# Side-chain swaps in a minibinder for an acyl-CoA thioester hydrolase

The target was an acyl-CoA thioester hydrolase from Chitinimonas.

Target sequence: MTAAPPLTVDVFAMRWGDMDALGHLNNTLYYRFCEEARVNWLARHGWGVALSGGSGPILAASSCQFRQPLVYPCAVRVETFVKQIGNRSFTLAHRLSRDDAPEQTAAEAEAVIVWCDYTSGSALPLPDTLRAQLSGAPA

Starting binder sequence: SKYSNWTPEEYEERMKLHNKYQKIYMKEYLEILIAILEETPDAGEAIRLMQEFNSPENPLPKTEEDYKELLKELKELLKEVEAQ

Structure prediction before any mutation:
Amino acid sequence: MTAAPPLTVDVFAMRWGDMDALGHLNNTLYYRFCEEARVNWLARHGWGVALSGGSGPILAASSCQFRQPLVYPCAVRVETFVKQIGNRSFTLAHRLSRDDAPEQTAAEAEAVIVWCDYTSGSALPLPDTLRAQLSGAPA
Amino acid sequence: SKYSNWTPEEYEERMKLHNKYQKIYMKEYLEILIAILEETPDAGEAIRLMQEFNSPENPLPKTEEDYKELLKELKELLKEVEAQ
């Protein structure tokens, strides 16, 4: 955990309309930014849902702790870390902040991703190449 | 939207409760889910249960009773899987 670099860092522009009636980023969008970060990384490494054929990733669980509200205008920084790699699943952690104040955590999220056969719904072992990529091996 | 009727202070207070309960319970939830996923390829019911509980499409704050009920259901599923 200490000293491990993030798997990836993404920055998303918040729109004024992303705020809810209370004047803060809608809670749904914290999760959507994290999902976009995961999709971006997977796609860059050849694991996009449309590109994986009959098997691929499914979000099995997610959680988010909301520490500080985000208010427009804001560029939202999402750091993604590998927390755990299992046989059929892996867990990613996300830290969200303002891009102009990255030391101030706004939210922390986790996502459990399971590799599934899309037809049967069965959980499958992670492909060896994906496991290597999650572990920091060169592409 | 449920959030349209809350003051900023009420929103922040509800988020503190959500964060508290998530911190108390979430480690065990994820461990149980992962245990089920590692034990059987037929983990669809556990996945569906977790997705319904904390869906990105409906990430409303949960009560402590909601968290306790989910934990109970996950433990029952794990026992069923381990009995196979």

None of these binders was made or assayed; all structures and binding effects are predictions.

1. The starting binder, serving as the template, received methionine in place of Thr7, a loop residue with no lasting target contact. The mutant's predicted binding outperformed the template's, and it became the new template. Met7 made no lasting contact either, so the contacts did not explain the gain.

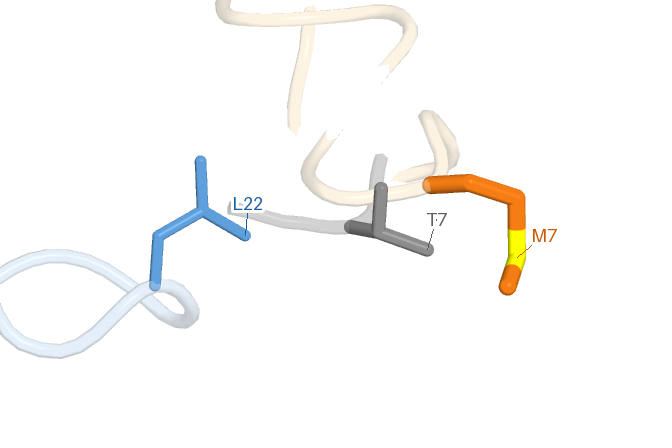
Methionine in place of Thr7 near target Leu22, with the old side chain gray, the new one orange and the target blue. Here and below, any dashes link polar atoms that lie close in one sampled model; the text counts only contacts that most of the models share.

2. This mutant had tryptophan in place of Gln22, glutamine for Leu37, glycine for Pro41 and tyrosine for Asn54. The old residues had touched target Ser63, Val114, Arg88 and Ser62, respectively. Computationally, it bound far less favorably than the template, and no reliable pose emerged. Added bulk against the target's strand, lost hydrophobic packing or a floppier loop could each have contributed.

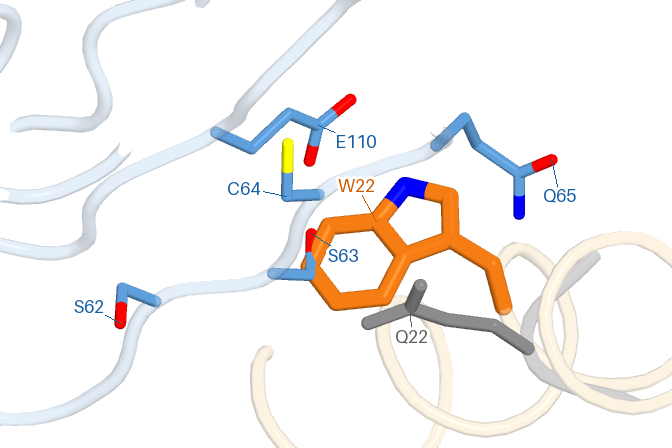
Tryptophan in place of Gln22, overlaid on the template's pose beside target Ser63, Cys64 and Gln65.

3. The swaps were tryptophan in place of Tyr3, valine for Leu37, methionine for Glu38 and alanine for Thr40. Tyr3 had no steady partner, Leu37 lay against target Val114, and Thr40 grazed target Arg88. Glu38 hydrogen-bonded to the target's Asn87, Arg88 and Ser89. The model indicated a greatly weakened interface and could not place the binder with confidence. Methionine cannot reproduce a carboxylate's hydrogen bonds, which was one possible cause.

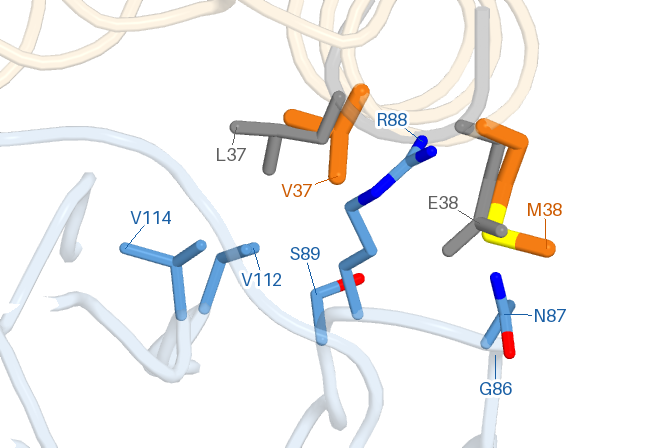
Methionine in place of Glu38 and valine for Leu37, overlaid on the template's pose near target Asn87, Arg88 and Val114.

4. Tryptophan in place of Tyr3 was combined with tyrosine for Gln22, methionine for Pro56 and glutamine for Glu57. Tyr3 had been free, while the others touched target Ser63, Tyr31 and, faintly, Arg32. Predicted affinity fell sharply. Trp3 reached target Asp20, Tyr22 spread over target Ser63 to Gln65, and Gln57 hydrogen-bonded to target Tyr31 and Cys64. However, Met56 lost touch, and binder Asn19 and Gln51 lost hydrogen bonds to the target's strand. The new contacts apparently did not repay those losses.

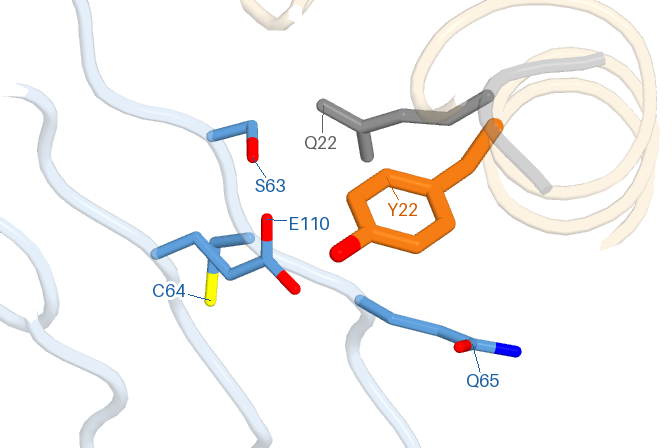
Tyrosine in place of Gln22 beside target Ser63, Cys64 and Gln65.

5. This mutant carried histidine in place of Pro8, lysine for Gln22, alanine for Met50 and aspartate for Asn54. These positions had met target Leu22, Ser63, Ala61 and the Ser62 backbone, respectively. The swaps left a much weaker predicted binder with an uncertain placement. Alanine probably reached less of the strand than methionine, and aspartate lacks asparagine's hydrogen-bond donor, but neither effect was isolated.

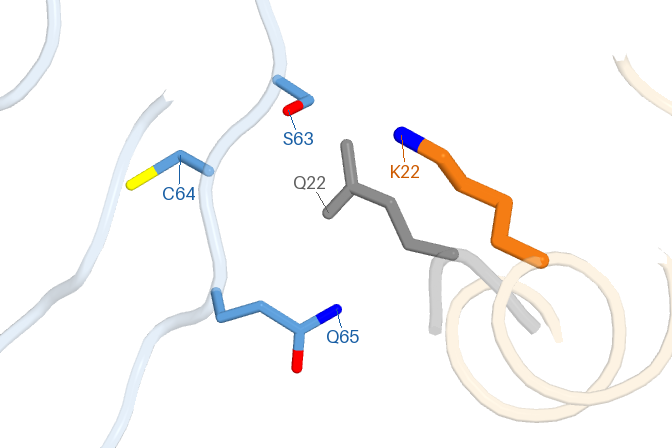
Lysine in place of Gln22, overlaid on the template's pose near target Ser63, Cys64 and Gln65.

6. Glutamate in place of Lys23 came with isoleucine for Leu30, valine for Leu37 and valine for Ala43. Lys23 had brushed target Gln65, the leucines rested on target Glu110 and Val114, and Ala43 had no steady contact. The computed hold on the target was tighter, and this mutant became the template. Glu23 still only brushed Gln65, but Ile30 now met target Val112, Val37 added packing on target Arg88, and Val43 reached target Ala123. Binder Ile47 also gained target Ile58. Together, the branched side chains seemed to fit this largely nonpolar surface better, despite a few lost contacts elsewhere.

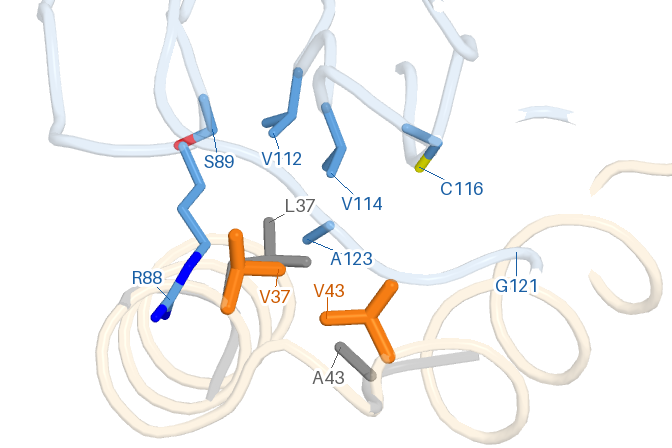
Valine in place of both Leu37 and Ala43, near target Arg88, Val114 and Ala123.

7. The only swap was glutamine in place of Glu39, which had skimmed target Arg88 from the end of the binder's first helix. Predicted binding paralleled that of the template, which was retained. Gln39 touched Arg88 just as lightly, suggesting that a charge at this peripheral position mattered little.

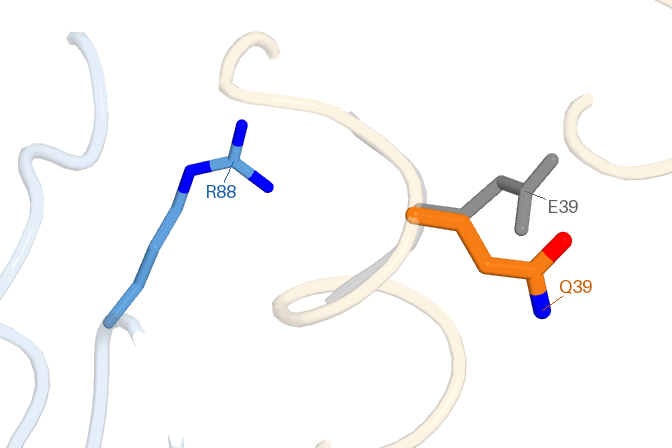
Glutamine in place of Glu39 near target Arg88.

8. Lysine in place of Glu23 and leucines for Ile30 and Val37 restored the starting residues, while serine replaced Val43. The outgoing hydrophobic residues had covered target Val112, Arg88, Val114 and Ala123. In the calculation, this mutant bound far worse than the template and found no dependable pose. It differed from mutant 1, which had a defined pose, only by serine rather than alanine at 43. A polar group therefore seemed poorly suited there.

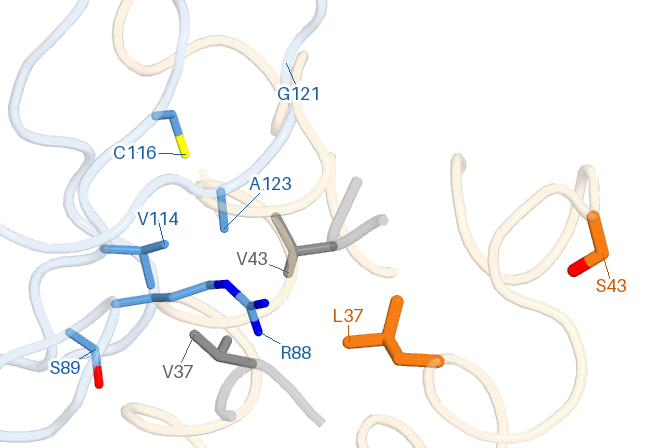
Leucine in place of Val37 and serine for Val43, overlaid on the template's pose near target Arg88, Val114 and Ala123.

9. The swaps were arginine in place of Met7, leucine for Glu38, isoleucine for Val43 and glutamine for Met50. Met7 had grazed target Leu22, Glu38 bonded to the target's Asn87–Arg88 backbone, and Val43 and Met50 lay on target Ala123 and Ala61. The modelled interface was severely weakened, and the binder's position was unresolved. A nonpolar residue at a hydrogen-bonding site and a polar one at a packing site were both plausible liabilities.

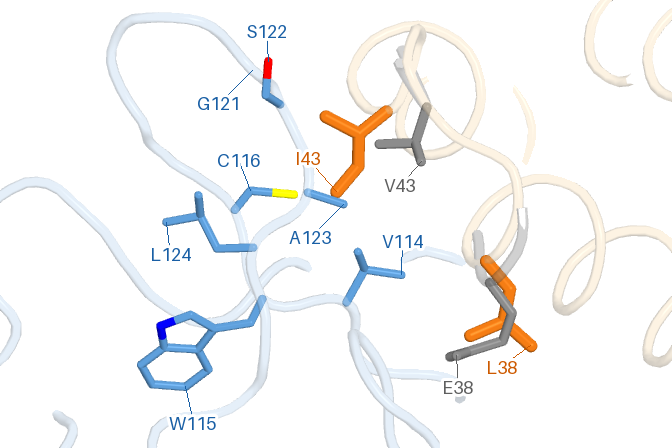
Leucine in place of Glu38 and isoleucine for Val43, overlaid on the template's pose near target Val114, Cys116 and Ala123.

10. This mutant had glutamate in place of Tyr3, lysine for Glu45, isoleucine for Pro59 and leucine for Pro61. Of the old residues, only Tyr3 touched the target, lightly, at Leu22. Predicted affinity improved, and the mutant became the template. Among the new residues only Ile59 made even a faint contact, with target Tyr31. However, binder Pro56 now packed on target Thr28 and Tyr31, and binder Leu60 on target Asn27. Removing the prolines may have let this loop settle against the target's helix, though no swap was tried alone.

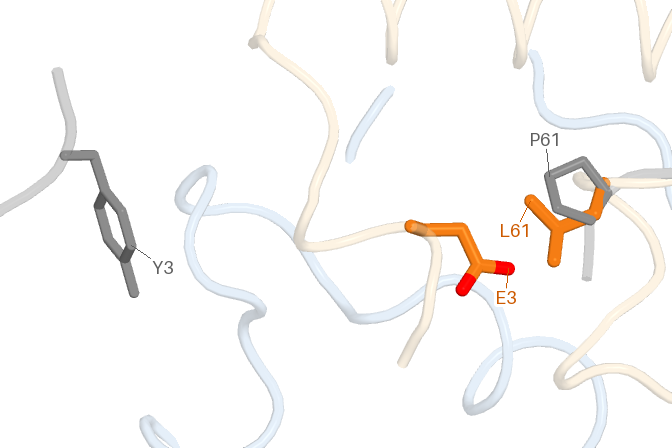
Glutamate in place of Tyr3 and leucine for Pro61, with the two binders superimposed and no target residue near enough to draw.

11. The first helix received leucine in place of Gln22 and valines for Ile30, Leu33 and Glu38. Gln22 and Glu38 had hydrogen-bonded to the backbone of target Cys64 and Asn87, while Ile30 and Leu33 shared target Val112. The result was a far weaker binder by prediction. Leu22 lay along target Ser63 to Gln65 without the hydrogen bond, and Val38 bonded only through its backbone, to target Arg88. Val30 kept its contact, but Val33 scarcely reached target Ala60. Lost polar bonds and thinner packing probably combined.

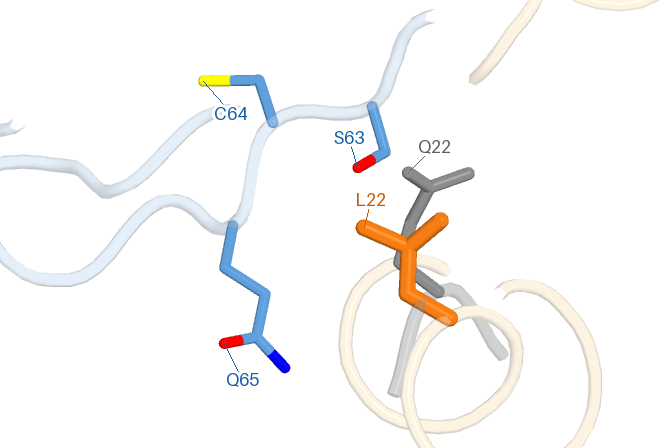
Leucine in place of Gln22 beside target Ser63, Cys64 and Gln65.

12. Lysine in place of Gln22 was joined by proline for Leu33, valine for Ile47 and serine for Gln51. The glutamines had bonded to the backbone of target Cys64 and Leu59; Leu33 and Ile47 flanked target Ala60 and touched target Val112 and Val114, respectively. The predicted hold was much looser. The glutamines' hydrogen bonds vanished, Pro33 moved to target Ala61, and Val47 lost Val114. Binder Pro41 also left target Arg88 and Ala123. Proline probably distorted the helix, and serine was likely too short to reach the strand.

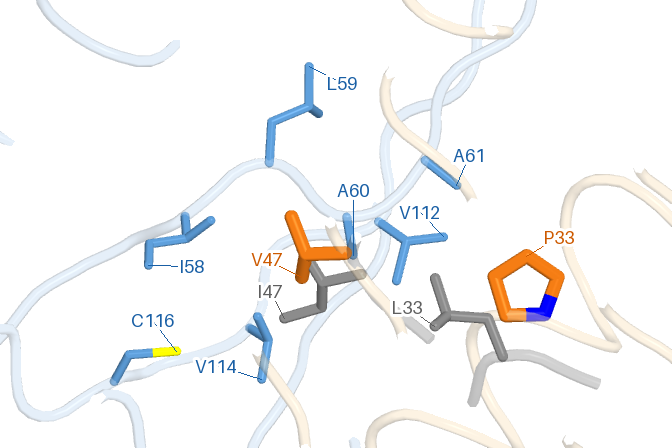
Valine in place of Ile47 and proline for Leu33, near target Ala60, Ala61, Val112 and Val114.

13. This mutant had only arginine in place of Pro41. That proline, in the loop between the binder's helices, packed on target Arg88 and shared a backbone hydrogen bond with target Ala123. The mutant underperformed the template in predicted binding. Arg41 kept the hydrogen bond but not the packing. Since mutant 7 had also lost that packing without cost, reduced loop rigidity or a positive charge beside Arg88 seemed likelier explanations.

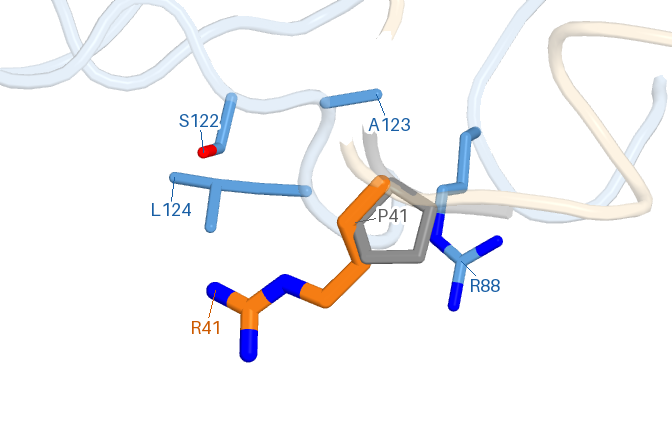
Arginine in place of Pro41 near target Arg88 and Ala123.

14. The swaps were tyrosine in place of His18, lysine for Glu23, leucine for Ile30 and glutamate for Lys45. His18 had bonded to the backbone of target Cys64 and packed on target Phe66. Glu23 brushed target Gln65, Ile30 met target Val112, and Lys45 was free. Computed binding compared very unfavorably with the template's. Tyr18 kept Phe66 but lost the hydrogen bond, and Leu30 moved to target Ala61. The whole pose shifted, drawing binder Pro8 and Tyr11 off target Leu22. His18 and Ile30 may have helped keep the helix in register.

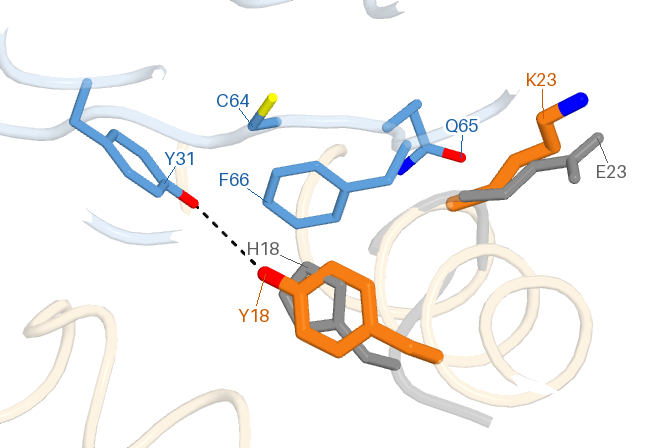
Tyrosine in place of His18 and lysine for Glu23, near target Cys64, Gln65 and Phe66.

15. Valine in place of Tyr11 accompanied tryptophan for Ile30, histidine for Glu38 and asparagine for Pro41. The old residues had rested on target Leu22, Val112, Asn87 and Arg88, respectively. The model gave a much weaker interface, without a trustworthy pose. Tryptophan may have been too large for the space by Val112, although contacts at both ends of the helix were also at risk.

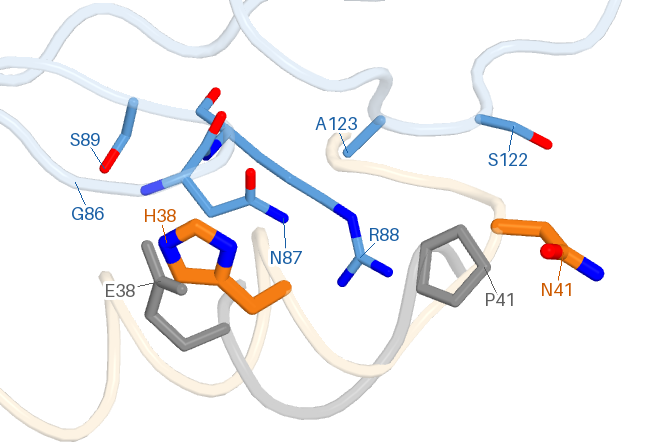
Histidine in place of Glu38 and asparagine for Pro41, overlaid on the template's pose near target Asn87, Arg88 and Ala123.

16. This mutant had arginine in place of both Val37 and Glu39, lysine for Glu38 and leucine for Gln51. Binder residues 37 to 39 had lain along the target's Gly86–Arg88 loop, and Gln51 bonded to the backbone of target Leu59. Predicted affinity dropped steeply, and no convincing pose was found. Clustered positive charge probably repelled Arg88, while leucine could not supply glutamine's hydrogen bond.

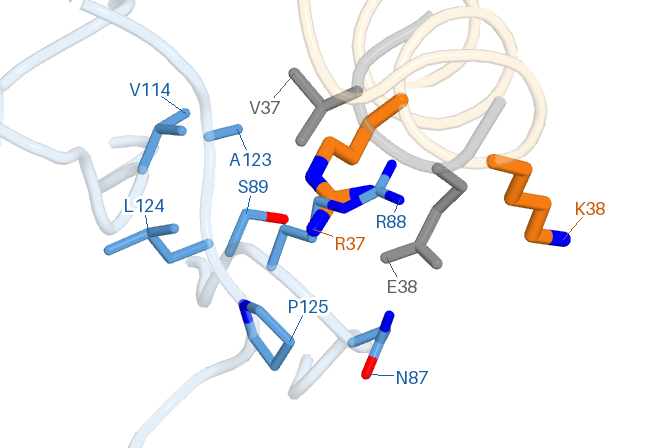
Arginine in place of Val37 and lysine for Glu38, overlaid on the template's pose near target Asn87, Arg88 and Val114.

17. The sole swap was aspartate in place of Glu38, which had packed on target Gly86 and Asn87 and bonded to the Asn87 backbone. It left a predicted binder about as good as the template, which was kept. Asp38 gave up those contacts and bonded through its backbone to target Arg88. Negative charge may thus have mattered more here than reach.

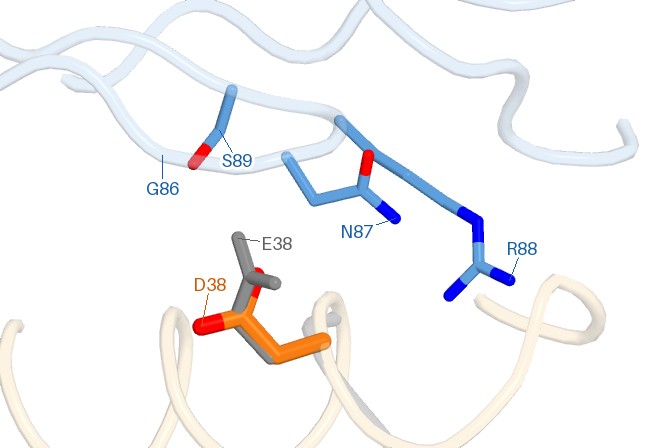
Aspartate in place of Glu38 near target Gly86, Asn87 and Arg88.

The best design was mutant 10, which carried forward the swaps of mutants 1 and 6. It was predicted to bind far better than the starting binder, with a confidently modelled interface.

Final binder sequence: SKESNWMPEEYEERMKLHNKYQEIYMKEYIEILIAIVEETPDVGKAIRLMQEFNSPENILLKTEEDYKELLKELKELLKEVEAQ

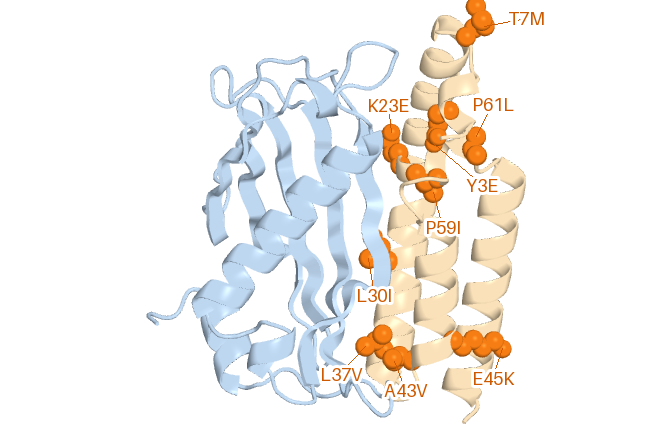
The final complex, with the target pale blue, the binder pale orange and side chains that differ from the start as orange spheres.

The predictions favored a binder that covered the target's Ala60, Ala61, Val112 and Val114 with aliphatic side chains: Ile30, Leu33, Ile34, Val37, Ile47 and Met50. Binder Val43 extended this patch to target Ala123. Around it, they favored polar residues able to hydrogen-bond to the backbone of the target's strand, namely His18, Asn19, Gln22 and Gln51. At the edges, binder Pro8 and Tyr11 lay on target Leu22, Met15 on target Phe66, and Pro56 and Leu60 on the target's helix. Near target Arg88, the preferred binder residues were proline at 41 and an acid of either length at 38, while the charge at 39 was dispensable.

The predictions argued most directly against arginine at binder position 41 and serine at 43. They also disfavored clustered positive charge near target Arg88, tryptophan or proline within the aliphatic patch, and replacement of the strand-binding polar residues, although those lessons rested on swaps made in combination.